Side-chain swaps in a minibinder against an Asp23/Gls24 family protein

The target is an Asp23/Gls24 family envelope stress response protein from Lachnospiraceae.

Target sequence: MDTIKIANEVVAVIAALAAMEVDGVKSMAGNITNEMIQKLSKKSLSKGVRVDVNEGRVSVVLMLNIDYNASIPKVSENVQNRVKNAIESMTDLCVLEVVVKVAGVSVA

Starting binder sequence: SAEEEEARRRRIRRYLDRFIEIWEEDFEDYRREVEEAARGNPSFPLLLLIALLRSQLRVLYDAMKLLVERLPEDEAREYRAILAEFREKLEGA

Backbone model:
């Protein structure tokens, strides 16, 4: 089957929105040390998302902040499922894996 | 399968509505920074911020365009009108 090239950034914003739908996810996390880019990072929807799209196959890495009361294993599993389902239902891409990294646990 | 298709369409519409809201908020920020630059002597950090905001607006537009193509024509038509307006705003700014 022919694969349509979709920019990594488009897949990344879909993934971020799907992750934010999951109970227990407080925010997307990002590792930004450049002061010039730091102002933009507050507005970036795809902050904390890395996507590799290769011939219709997708691998996603997410960095998340979760609520301190949330079960990390359960939230992670729910994020993996929600992100995979969102990408596959909205695109013709096949998601090979979704890696969830917990960057922090947020109090209130 | 009819239930699955309806659920998929609802999710697509929900995402489109959220992307529209975000696009409009980011465009207002973009316009504000462009107006600041137009006052004269924009710094390099300001010019970089403007370029990055424009790039993000483009990514959001492309995501919405992708999603619109997965809706039935009667629903897609309404969203296409909104996207055309967004494109004009971005090209005119």
């Amino acid at each position: 089957m022919d694969t349509i090239k979709i920019a990594n950034e488009v897949v990344a914003v879909i993934a971020a929105l799907a992750a934010m739908e999951v109970d227990g996810v407080k925010s997307m996390a990002g590792n930004i040390t450049n002061e010039m880019i730091q102002k933009l990072s507050k507005k970036s929807l795809s902050k904390g998302v890395r996507v590799d799209v290769n011939e219709g196959r997708v691998s996603v890495v997410l960095m998340l902040n979760i609520d301190y009361n949330a079960s990390i294993p359960k939230v992670s599993e729910n994020v993996q499922n929600r992100v995979k389902n969102a990408i596959e239902s909205m695109t013709d891409l096949c998601v090979l894996e979704v890696v969830v990294k917990v960057a922090g646990v947020s109090v209130a | 399968s009819a239930e699955e298709e309806e659920a998929r369409r609802r999710r697509i519409r929900r995402y489109l509505d959220r992307f529209i809201e975000i696009w409009e908020e980011d465009f207002e920020d973009y316009r504000r920074e462009v107006e600041e630059a137009a006052r004269g002597n924009p710094s390099f950090p300001l010019l970089l911020l403007i370029a990055l905001l424009r790039s993000q607006l483009r990514v959001l537009y492309d995501a919405m365009k992708l999603l619109v193509e997965r809706l039935p024509e009667d629903e897609a038509r309404e969203y296409r009108a909104i996207l055309a307006e967004f494109r004009e705003k971005l090209e005119g700014a």

Every structure and binding effect described here is computed, and none has been measured.

The first design carries Y15→E in the binder's first helix, and predicted affinity decreases sharply. In the parent, the best design so far, the tyrosine rests against target L17, A18, E21 and M90 and hydrogen-bonds to E21 and the A18 backbone. The variant has no reliable bound structure, but glutamate is probably ill suited to a largely nonpolar patch edged by another acid.

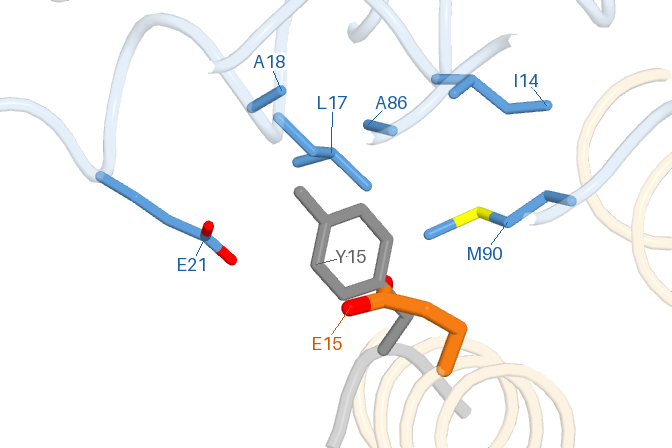
Y15→E near target L17, A18, E21 and M90, with the old side chain gray, the new one orange and target residues blue. Dashes in these pictures mark polar contacts in a single prediction; the text counts only contacts that most of the models share.

With Y15→V, the binder is predicted to bind far more weakly. Its placement on the target is again uncertain. Valine is nonpolar, but is likely too short to cover the ring's footprint, and its side chain cannot hydrogen-bond.

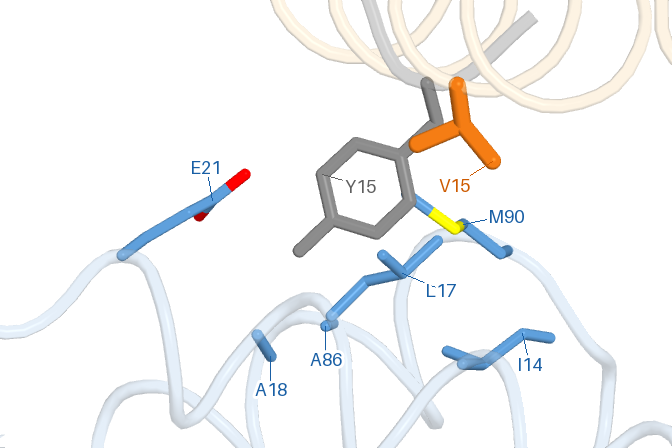
Y15→V beside target L17, A18, E21 and M90.

R11→L, a turn earlier in the helix, leaves predicted affinity about the same. Arginine forms a salt bridge with target E21, hydrogen-bonds to the R82 backbone and touches A86 and M90, whereas leucine keeps only M90. Removing a positive charge from beside target R82 may offset the losses. The parent is retained.

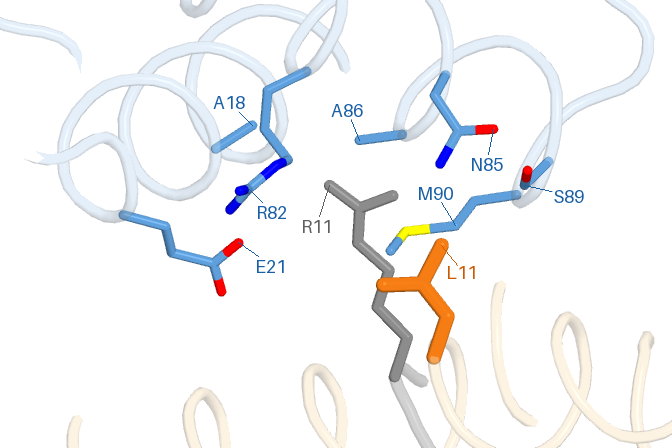
R11→L with target E21, R82, A86 and M90.

Predicted affinity decreases with Y15→M. Methionine still reaches target L17 and M90, but gives up the packing and hydrogen bonds at A18 and E21. A long, flexible nonpolar chain seems to do part of the tyrosine's job, which could explain why it costs less than glutamate or valine.

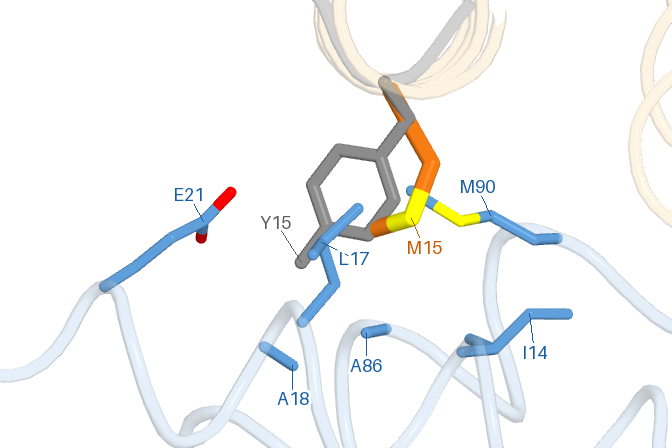
Y15→M among target L17, A18, E21 and M90.

The swap V59→M, in the second helix, gives a design predicted to bind much more weakly. Valine sits against target E9, V10 and V13, and methionine trades V10 for L45. Other contacts shift too: binder L60 and A63 gain partners, while binder F19 and L49 lose target L45 and L40, respectively. The longer side chain may disturb how the helices settle.

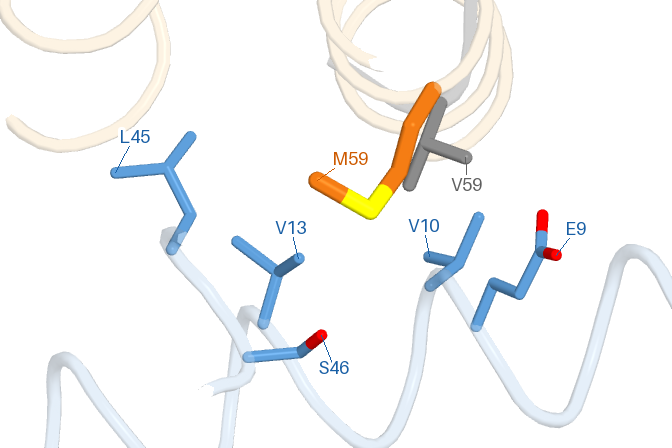
V59→M with target E9, V10, V13 and L45.

Y15→I brings a large decrease in predicted affinity. No dependable complex emerges, so the new contacts are unknown. Like valine, isoleucine branches close to the backbone and may lack the reach that lets methionine preserve some of the tyrosine's packing.

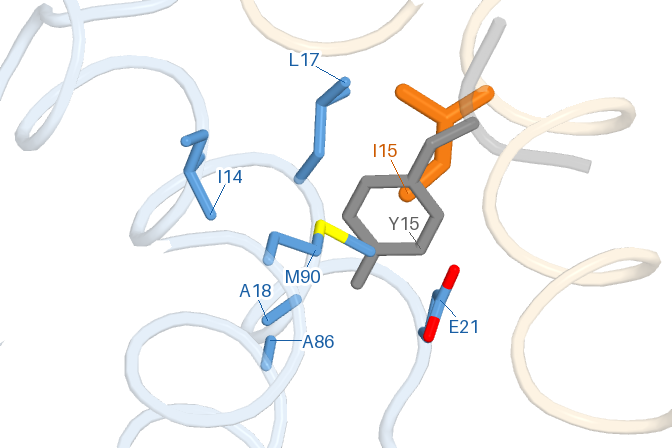
Y15→I near target L17, A18, E21 and M90.

For R70→S, in the second helix, predicted affinity is essentially unchanged. Serine gives up the arginine's salt bridge to target D92, its hydrogen bond to the M90 backbone and its contacts with M90 and T91. New hydrogen bonds, from binder R8 to the target S89 backbone and from binder Q56 to target S44, may compensate. The swap is not kept.

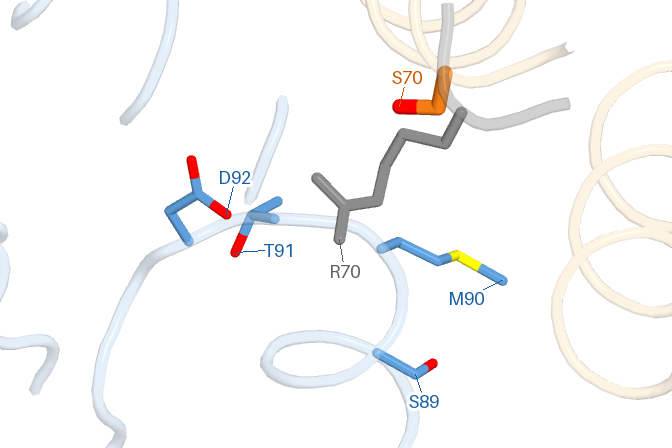
R70→S beside target M90, T91 and D92.

A design with V59→E is predicted to bind more weakly. Glutamate still touches target E9 and adds a hydrogen bond to S46, but leaves V10 and V13. The new bond apparently cannot pay for lost nonpolar packing and two neighbouring negative charges.

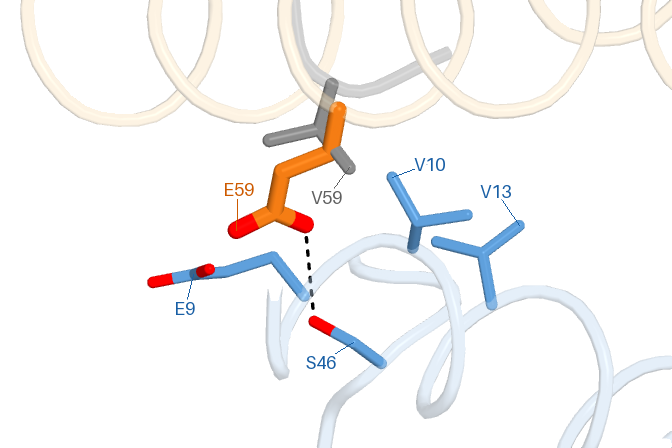
V59→E with target E9, V10, V13 and S46.

P45→E, near the start of the second helix, increases predicted affinity, and this design becomes the parent. Proline lies against target M36, while glutamate makes no lasting contact in this model, so the contacts do not explain the gain. A changed local backbone or attraction to the target's lysines could contribute.

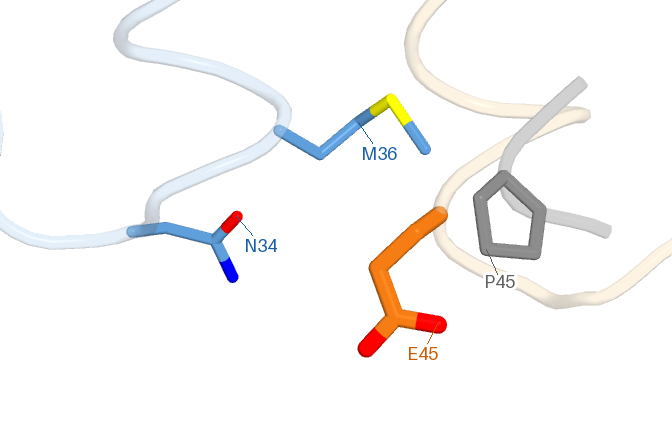
P45→E near target N34 and M36.

On this new parent, R70→E decreases predicted affinity. The arginine here hydrogen-bonds to the backbone of target M90, a residue that glutamate only grazes. Since serine is tolerated in the earlier parent, a negative charge near target D92 is a likelier cause than the loss of arginine alone.

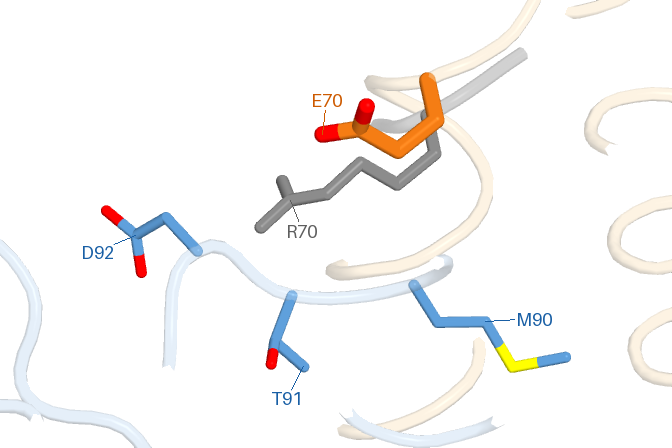
R70→E beside target M90, T91 and D92.

Y15→I, now on the parent carrying E45, is again predicted to bind far more weakly. The tyrosine has the same partners as before, and the variant cannot be placed with confidence. The gain at binder position 45 evidently does not make the ring dispensable.

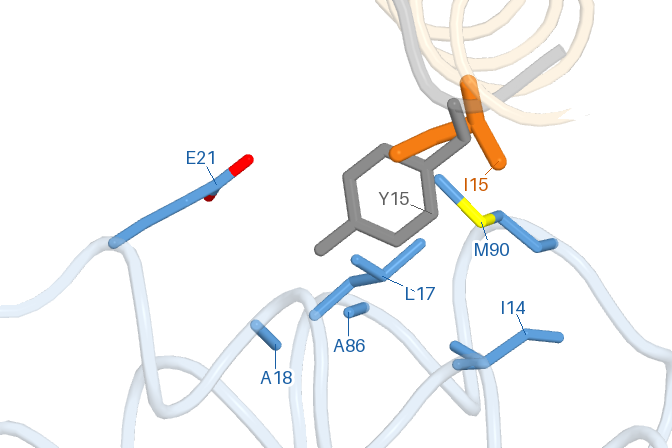
Y15→I with target L17, A18, E21 and M90.

After R18→K in the first helix, predicted affinity decreases. Both side chains are positive and both lean on target L17, so the local contacts offer no clear reason. Elsewhere, binder Q56 loses its hydrogen bond to the target K43 backbone and binder V59 parts from target V13, suggesting a shift in the overall fit.

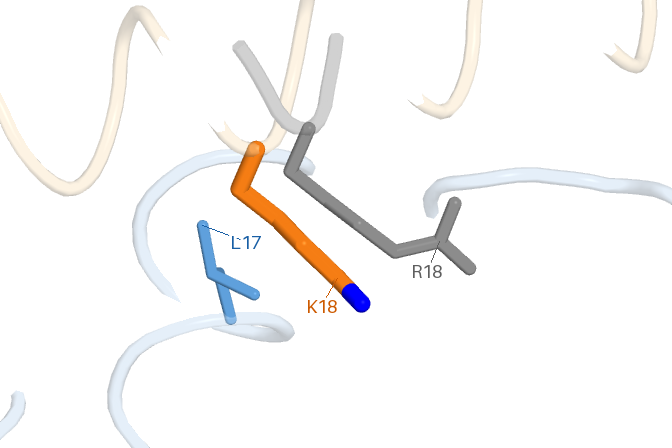
R18→K against target L17.

With F27→E, also in the first helix, the binder is predicted to bind more tightly, and the swap joins E45 in the parent. Neither side chain holds a contact with the target, but the adjacent binder D26 gains a salt bridge to target K43. The benefit is probably indirect, through helix positioning or added negative charge.

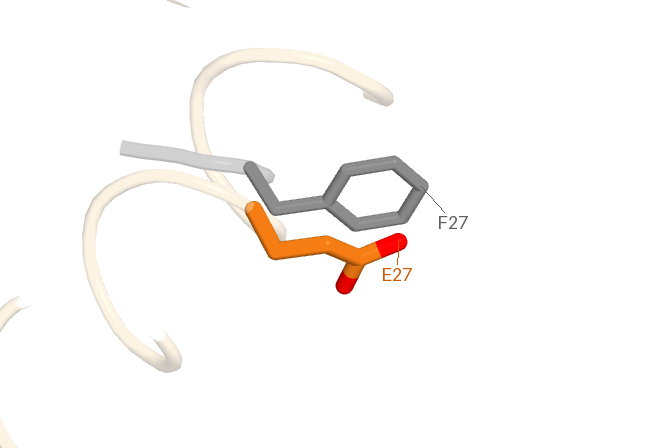
F27→E, with no target residue close enough to draw.

A81→G, in the third helix, makes no appreciable difference to predicted affinity and is not carried forward. Neither residue engages the target. Glycine generally destabilizes helices, but no such cost shows in this outcome.

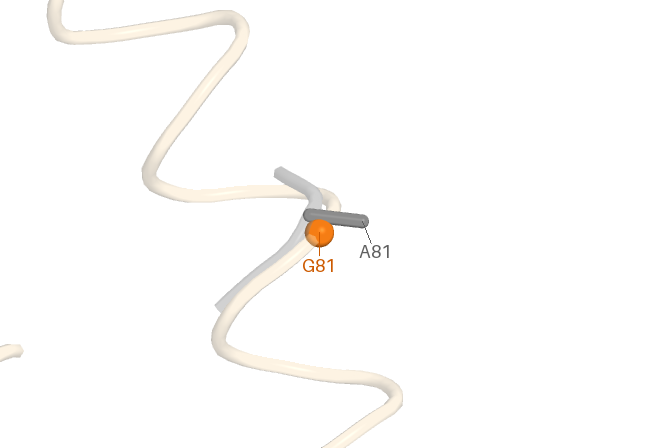
A81→G, with no target residue in range.

Predicted affinity also holds steady with the neighbouring I82→T, so the parent stands. Isoleucine and the smaller, more polar threonine both sit away from the target, which probably accounts for the indifference.

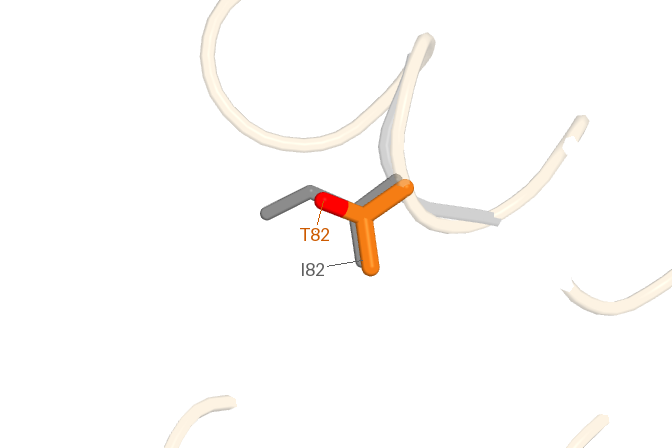
I82→T, with no target residue nearby.

E45→L yields a design predicted to bind more weakly. In the current parent, glutamate does touch target M36, and leucine reaches both M36 and L40. Extra nonpolar contact is therefore no guarantee of improvement. Glutamate outperforms both proline and leucine, suggesting that its charge or polarity matters here.

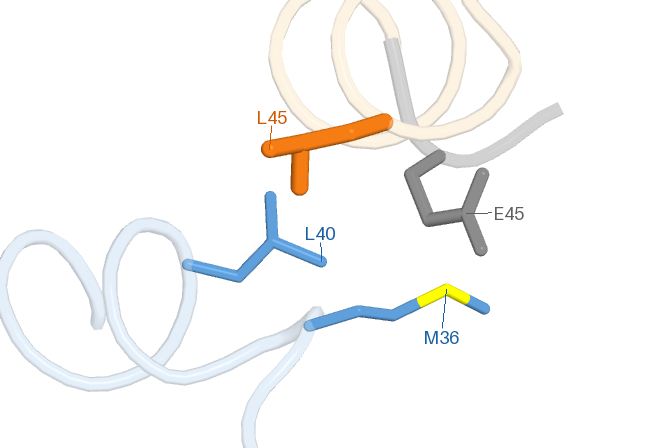
E45→L with target M36 and L40.

Repeating R11→L on the current parent leaves predicted affinity level, and arginine stays. This time the arginine hydrogen-bonds to target S89 and touches M90, and leucine again keeps only M90. The arginine's polar partners vary between parents and seem to add little overall.

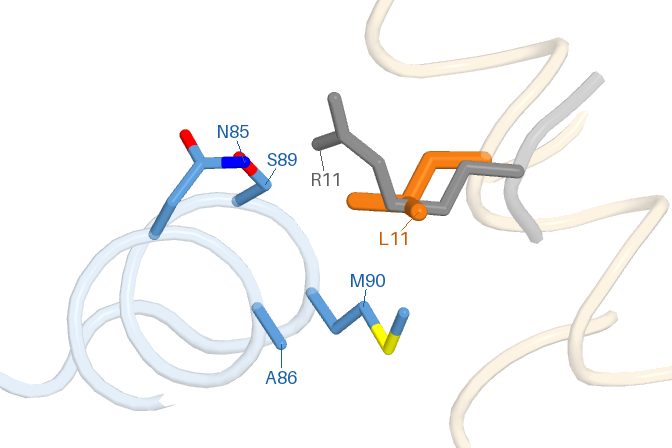
R11→L near target N85, A86, S89 and M90.

With R14→L in the first helix, predicted affinity remains about the same, and the swap is not adopted. The salt bridge to target E21 disappears and leucine finds no stable partner, while binder L53 picks up a contact with target K43. Salt bridges exposed to water often contribute little, which may be the case here.

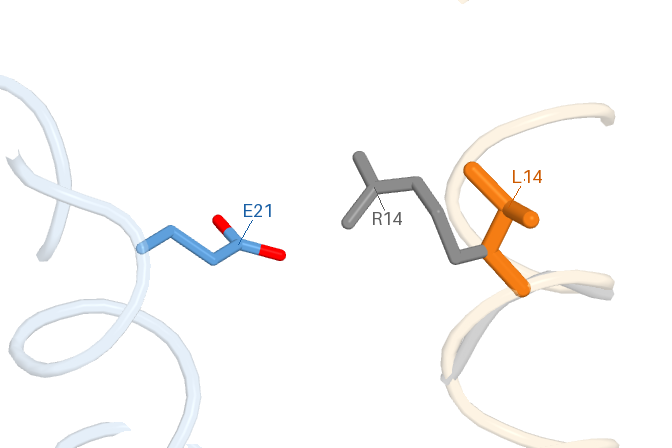
R14→L beside target E21.

The best design overall carries F27→E/P45→E. It is predicted to bind far more tightly than the starting binder, and its interface is modelled with confidence.

Final binder sequence: SAEEEEARRRRIRRYLDRFIEIWEEDEEDYRREVEEAARGNPSFELLLLIALLRSQLRVLYDAMKLLVERLPEDEAREYRAILAEFREKLEGA

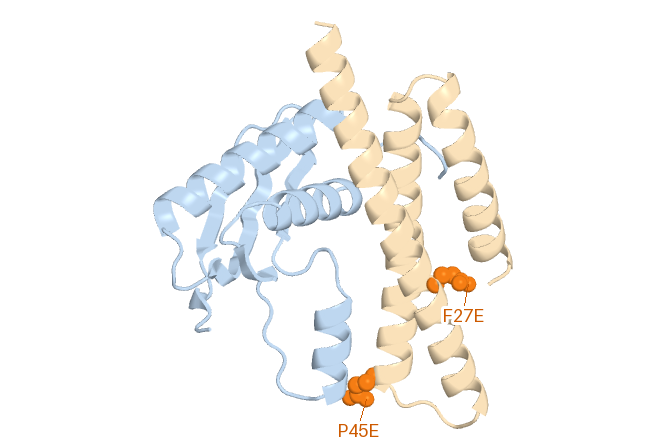
The final complex, with the target pale blue, the binder pale orange and the side chains from F27→E/P45→E as orange spheres.

The predictions favor a binder that lays two helices across this target's nonpolar patches. Binder position 15 calls for tyrosine, whose ring covers target L17, A18 and M90 while it hydrogen-bonds to E21. Position 59 suits a compact, nonpolar valine against target V10 and V13, and position 18 prefers arginine to lysine. Binder F19, I22 and the second helix's leucines supply further packing, and Q56 bonds to the target backbone, although no swap tests them.

The predictions also favor glutamate at binder positions 27 and 45, although neither forms a salt bridge with the target. Binder D26 and D29 instead pair with target K43, and binder E33 with target K39. Binder R11 and R14 each tolerate leucine, R70 tolerates serine, and positions 81 and 82 accept the swaps tried, all without gain. The changes to avoid are an aliphatic or acidic residue at 15, a longer or charged side chain at 59, a negative charge at 70 and leucine in place of glutamate at 45.